Side-chain replacements in a nanobody directed at SirA

The target was the sporulation inhibitor of replication protein SirA from Paenisporosarcina cavernae: MGLVREYIVIHVKEEYVPFIHGKENHIHELFTDTYSLKKEIPLEFMYVCKELYWEEFMNVVASQTQEDYVHFSINKPTIFMHHPIKGEANITIFDQFIHISCKGNAMLDLDIFSLLSKTSNTYFAFQKNSKSYGWLRPIKHFV

The starting nanobody was: DVQLVESGGGLVQPGGSLRLSCAASESISSIYLIAWYRQGPGEQRELVAVILLSGLELYADSVKGRFTISRDNAKNMVYLLMSNLRPEDTAVYYCNRRDEEPWGQGTQVTVSS

Modelled complex:
């Protein structure tokens, strides 16, 4: 199946991460309800999430071009990622969220999540047209 | 701009309850986020509870199970029901749309052992 997998990734502000912990399904429900009606992310996310900065991702991409067979093509605000075996992805950096589209092997999706996680451990992803969601990296328990 | 005025604070014994009120000068039915913050003596202001327009309630770990945030759009009110209060809950409590100016005068909650 050549189905395209699409994700929306938000960068949660650190002060809200403990508040969302244990409530991830409700955040997903808010996303799903808004998206089903308007094809947009909830405006509430603008208040609980950080702005995204292109330059942070360019530093990470630059560090990766020296490894593996992965090829990156850059056309701001989009990063095209090509792996000859795993497939292709478009990663578009908006001010308030990241849109990812992946085609091919699902291992490509994990590579992208790992790439993003190098810049922060508070990214949260929703897969469009799916019940799949979650943090890209486990949040350490705090007392 | 919406003005938010806090009230309902007071002196209470540990284990007691208080309900704080946040009165808005305008309709809150289109405000995406309203939150309660608190500032203890010599501390920075910290987020305590959040209510989103959708009705989703979010809480700091330190108050989960003890505090309840709610909104009444018809009355332009947001409430914080505080139960099983502890001395460490002593603070000036503020409501705000999101950690930004202007802040109200706040309402003092004192939990004395």
């Amino acid at each position: 199946m050549g189905l395209v997998r699409e994700y929306i990734v938000i960068h949660v502000k650190e002060e809200y991460v403990p508040f969302i912990h244990g409530k991830e399904n409700h955040i997903h429900e808010l996303f799903t309800d808004t998206y089903s009606l308007k094809k947009e992310i909830p405006l509430e996310f603008m208040y609980v999430c950080k702005e995204l900065y292109w330059e942070e991702f360019m530093n990470v991409v630059a560090s990766q071009t020296q490894e593996d067979y992965v090829h990156f093509s850059i056309n701001k605000p989009t990063i095209f990622m090509h792996h000859p075996i795993k497939g292709e992805a478009n990663i578009t950096i908006f001010d308030q969220f990241i849109h990812i589209s992946c085609k091919g092997n699902a291992m490509l999706d994990l590579d992208i999540f790992s790439l993003l996680s190098k810049t922060s451990n508070t990214y949260f992803a929703f897969q469009k047209n799916s019940k799949s969601y979650g943090w890209l990296r486990p949040i350490k328990h705090f007392v | 701009d919406v003005q938010l005025v806090e009230s309902g604070g007071g002196l209470v014994q540990p284990g007691g309850s208080l309900r704080l009120s946040c009165a808005a000068s305008e309709s809150i039915s289109s405000i995406y986020l309203i939150a309660w913050y608190r500032q203890g003596p010599g501390e920075q202001r910290e987020l305590v509870a959040v209510i989103l327009l959708s009705g989703l309630e979010l809480y700091a770990d330190s108050v989960k199970g003890r505090f309840t945030i709610s909104r009444d759009n018809a009355k332009n009110m947001v409430y914080l029901l505080m139960s099983n209060l502890r001395p460490e809950d002593t603070a000036v409590y503020y409501c705000n749309r999101r950690d930004e100016e202007p802040w109200g005068q706040g309402t003092q909650v004192t939990v004395s052992s």

The site was largely helical. The binder's CDR1 lay against target Tyr16, Leu43, Glu44 and Tyr47, CDR2 against Phe19, Lys23, His26, Ile27 and Glu44, and CDR3 against Tyr47, while its framework met Tyr16, Phe19 and His21. Numbering runs sequentially along each chain, not by an antibody scheme. Every structure and binding outcome was computed, not measured.

The first mutant combined L33V, R98D and D99R. Binder Leu33 had touched target Tyr16 and Tyr47, Arg98 had touched Tyr47, and Asp99 had lacked a steady partner. Predicted binding improved, and this mutant became the incumbent, the base for further replacements. Val33 retained only Tyr47. Asp98 kept that contact too, formed a salt bridge with target Lys13 and hydrogen-bonded to Tyr16. Arg99 paired with target Glu15, which binder Leu47 now also touched. Better charge matching probably helped, although no replacement was isolated.

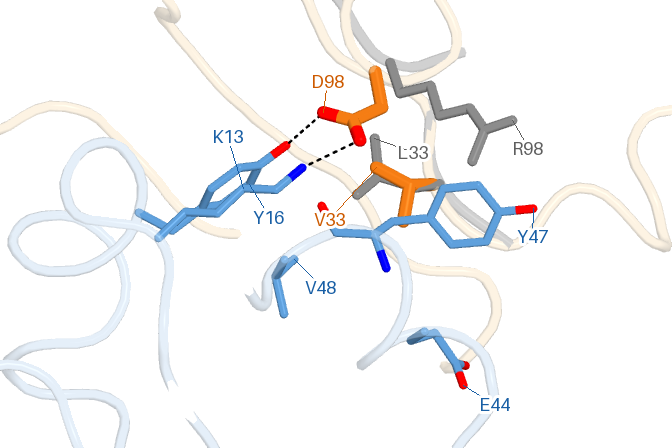
L33V and R98D with target Lys13, Tyr16 and Tyr47, showing old side chains in gray, new ones in orange and target residues in blue. These views use one predicted model apiece and draw its polar contacts as dashes; the text counts only contacts that most of the models share.

Y32F and L52I altered binder Tyr32, which rested on target Leu43, Glu44 and Tyr47, and Leu52, which rested on Glu44. When both were made, predicted recognition deteriorated sharply. No reliable pose emerged, and either the lost hydroxyl or the shifted side-chain branch could have been responsible.

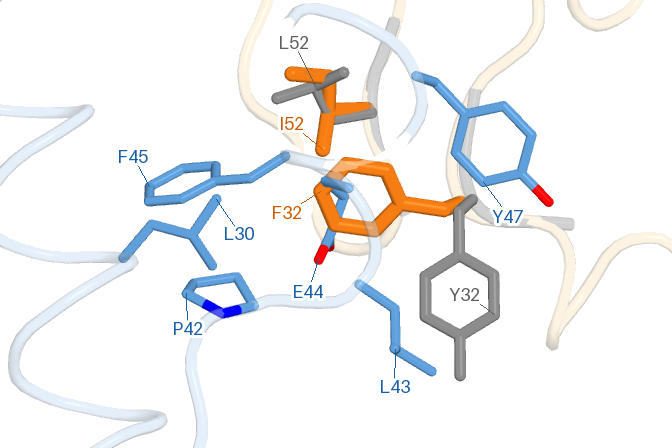
Y32F and L52I overlaid on the incumbent's pose, near target Leu43, Glu44 and Tyr47.

D98L put leucine in place of the binder aspartate that engaged target Lys13, Tyr16 and Tyr47. Bearing it, the nanobody was predicted to bind far less strongly and could not be placed with confidence. Leucine is roughly similar in shape but nonpolar, suggesting that the carboxylate mattered.

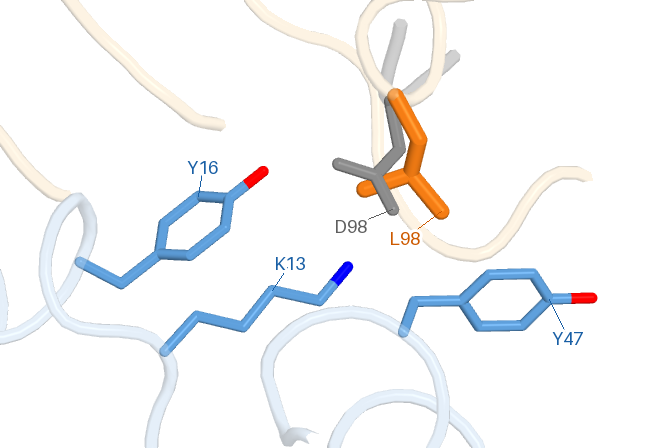
D98L beside target Lys13, Tyr16 and Tyr47.

L53F, S54A and R99Y came together. Binder Leu53 had grazed target Glu44, Ser54 had grazed Leu30 and Glu44, and Arg99 had paired with Glu15. The prediction was a large regression from the incumbent, with no dependable pose. Tyrosine cannot form the salt bridge, a plausible cost, but the CDR2 changes may have contributed.

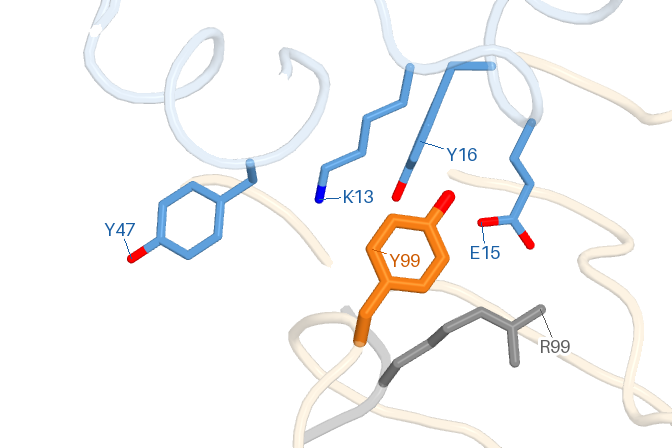
R99Y overlaid on the incumbent's pose, near target Lys13, Glu15 and Tyr16.

Y32M exchanged the binder ring lying against target Leu43, Glu44 and Tyr47 for a flexible thioether chain. This mutant was expected to associate far less readily than the incumbent. Its contacts were uncertain, but methionine presumably could not reproduce the broad, rigid surface or polar tip of tyrosine.

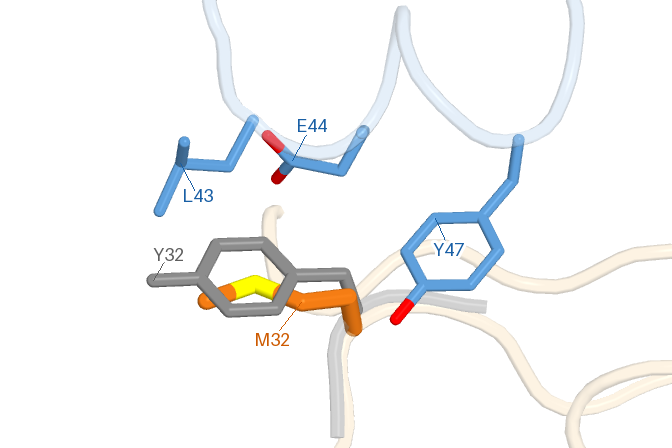
Y32M beside target Leu43, Glu44 and Tyr47.

V33L, D98Y and R99D changed the binder valine on target Tyr47 and the residues paired with target Lys13 and Glu15. The computed consequence was much weaker binding, without a trustworthy pose. Neither salt bridge remained chemically possible, and Asp99 may have been repelled by Glu15.

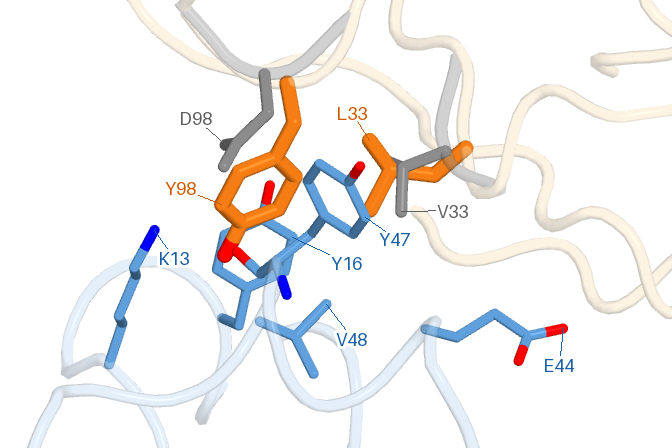
D98Y and V33L overlaid on the incumbent's pose, near target Lys13, Tyr16 and Tyr47.

Y32R, L52T and R99H replaced the binder tyrosine on target Leu43, Glu44 and Tyr47, the leucine on Glu44 and the arginine paired with Glu15. With these in place, modelled recognition declined steeply and the pose was unresolved. Any attraction between Arg32 and target Glu44 apparently failed to offset the changes in packing and charge.

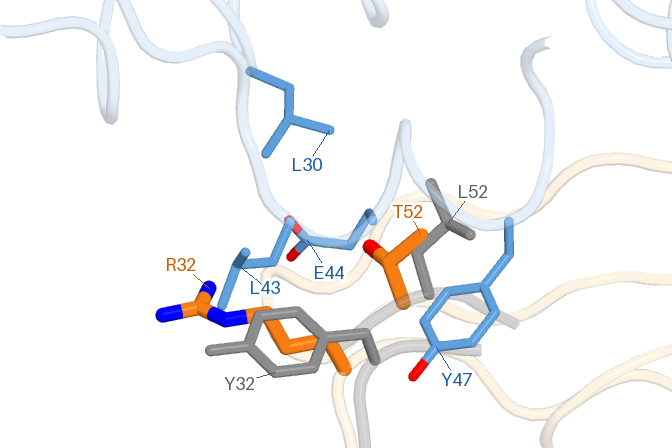
Y32R and L52T beside target Leu30, Leu43, Glu44 and Tyr47.

L52P changed only the binder leucine resting on target Glu44. Carrying proline there, the nanobody was predicted to bind much more weakly. No convincing complex emerged. Proline offers less packing surface and restricts the backbone, so it may also have distorted CDR2.

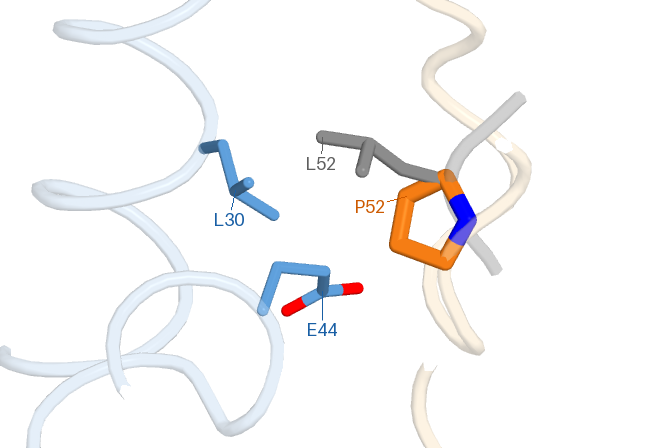
L52P beside target Leu30 and Glu44.

V50W, E57W and L58M were combined in CDR2. Binder Val50 had touched target Tyr16, the Glu57 backbone had hydrogen-bonded to Lys23, and Leu58 had lain against Phe19 and Lys23. The result was a marked predicted setback with no credible pose. Two bulky tryptophans may have crowded the interface, though their effects were not separated from the methionine's.

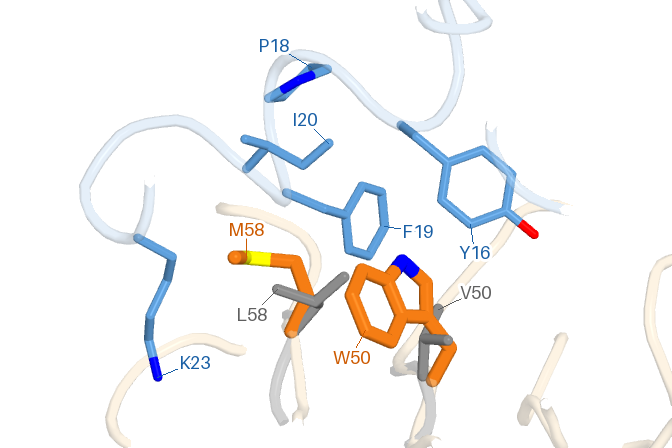
V50W and L58M overlaid on the incumbent's pose, near target Tyr16, Phe19 and Lys23.

Y32D and Y59I removed two binder tyrosines, the first seated on target Leu43, Glu44 and Tyr47, the second brushing Pro18 and Phe19. The mutant was computed to associate far less readily, and its placement was uncertain. Asp32 would plausibly both lose packing and repel Glu44, but Y59I could have shared the blame.

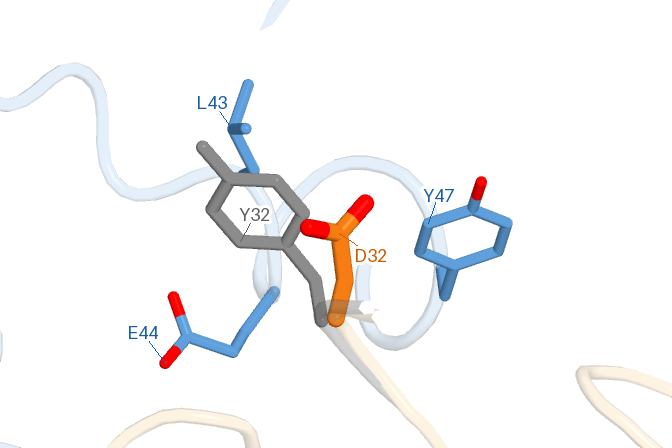
Y32D beside target Leu43, Glu44 and Tyr47.

Y32I, Y59F and R99Q altered the same tyrosines and the binder arginine paired with target Glu15. Predicted binding worsened greatly, leaving no reliable contacts to inspect. Loss of the ring at position 32 or the charge at 99 offered the likeliest explanations.

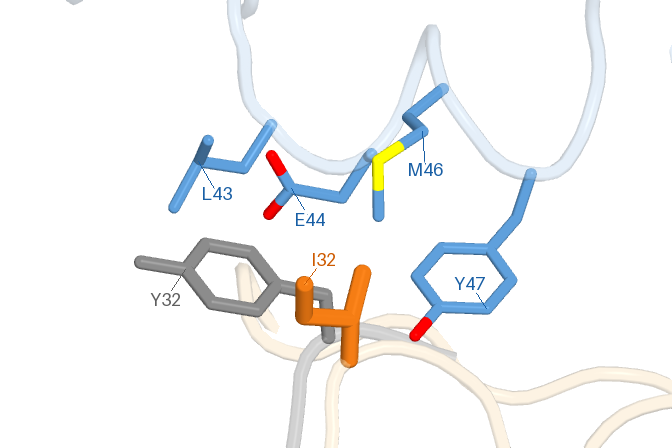
Y32I beside target Leu43, Glu44, Met46 and Tyr47.

L56Q introduced an amide where binder Leu56 lay against target His26 and Ile27. Once it was made, predicted recognition fell sharply. The pose was undetermined, but the result suggested that this patch preferred a nonpolar partner.

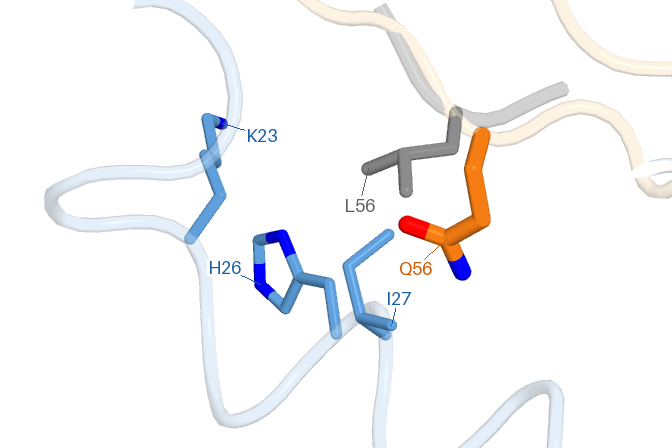
L56Q beside target Lys23, His26 and Ile27.

L53R replaced a binder leucine that only skimmed target Glu44. Bearing arginine, the nanobody was predicted to bind far more strongly, and it became the incumbent. Arg53 still only skimmed Glu44, and binder Glu57 lost its backbone hydrogen bond to target Lys23, so the contacts did not explain the gain. Longer-range attraction to Glu44 was one possibility.

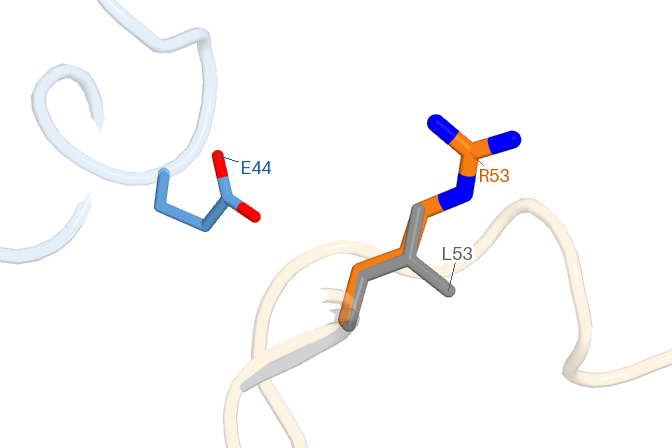
L53R beside target Glu44.

Y59I was then made alone, at the binder tyrosine lightly touching target Pro18 and Phe19. The prediction was a regression from the incumbent, so tyrosine stayed. Ile59 brushed only Phe19, suggesting that the longer aromatic side chain was useful even at the rim.

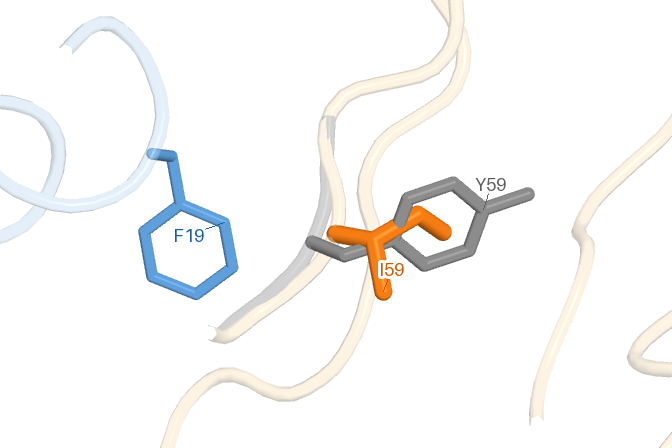
Y59I beside target Phe19.

Y32F, L56K and Y59H changed the binder residues facing, respectively, target Leu43, Glu44 and Tyr47; His26 and Ile27; and Pro18 and Phe19. This mutant was expected to associate much less readily and yielded no dependable pose. Lysine may have suited position 56 as poorly as glutamine had, although either tyrosine replacement could also have hurt.

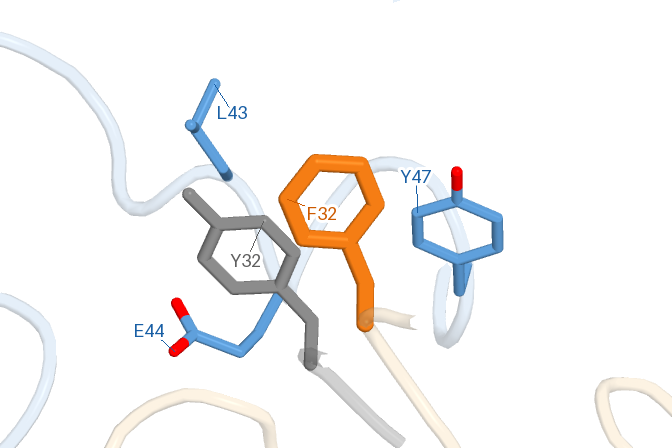
Y32F beside target Leu43, Glu44 and Tyr47.

I28L and E100D were conservative replacements at binder positions without steady target contacts. Their computed effect was improved binding, and both were kept. Neither new residue gained a steady partner. Elsewhere, binder Val33, Arg97 and Arg99 gained packing against target Glu44, Tyr47 and Glu15, respectively, while Asp98 lost its hydrogen bond to Tyr16. One or both replacements may have acted indirectly by adjusting the loops.

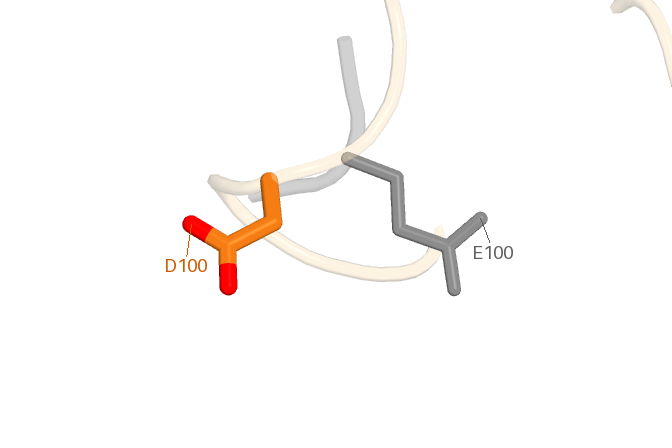
E100D with the earlier binder overlaid on the mutant's pose and no target residue near enough to draw.

That mutant was the best overall, with far better predicted binding than the start. It carried I28L, L33V, L53R, R98D, D99R and E100D: DVQLVESGGGLVQPGGSLRLSCAASESLSSIYVIAWYRQGPGEQRELVAVILRSGLELYADSVKGRFTISRDNAKNMVYLLMSNLRPEDTAVYYCNRDRDEPWGQGTQVTVSS

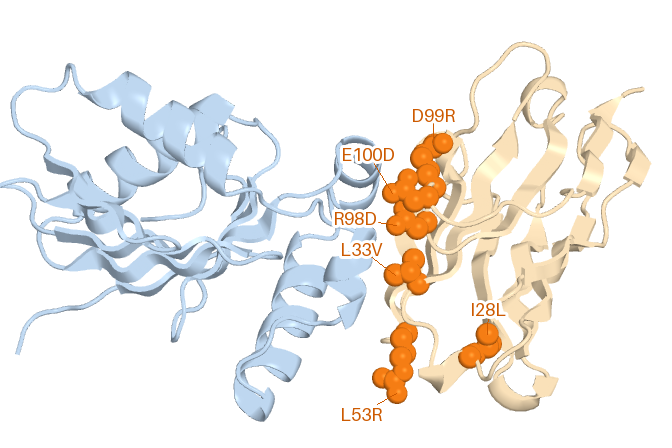
The final complex, with the target pale blue, the binder pale orange and side chains differing from the start as orange spheres.

Overall, the predictions favored a largely nonpolar interface accompanied by matched charges. Binder Tyr32 covered target Leu43, Glu44 and Tyr47, supported by Val33, Leu52 and Arg97. Aliphatic side chains at binder positions 47, 50, 58 and 60 covered target Tyr16 and Phe19, and Leu56 met His26 and Ile27. In CDR3, the preferred arrangement was an acid at 98 facing target Lys13 and a base at 99 facing Glu15. At the rim, arginine was favored over leucine at 53, and tyrosine over isoleucine at 59.

Single replacements argued against methionine at 32, proline at 52, glutamine at 56 and leucine at 98. Less directly, the predictions for combined replacements discouraged other departures from Tyr32, loss of the positive charge at 99 and added aromatic bulk in CDR2.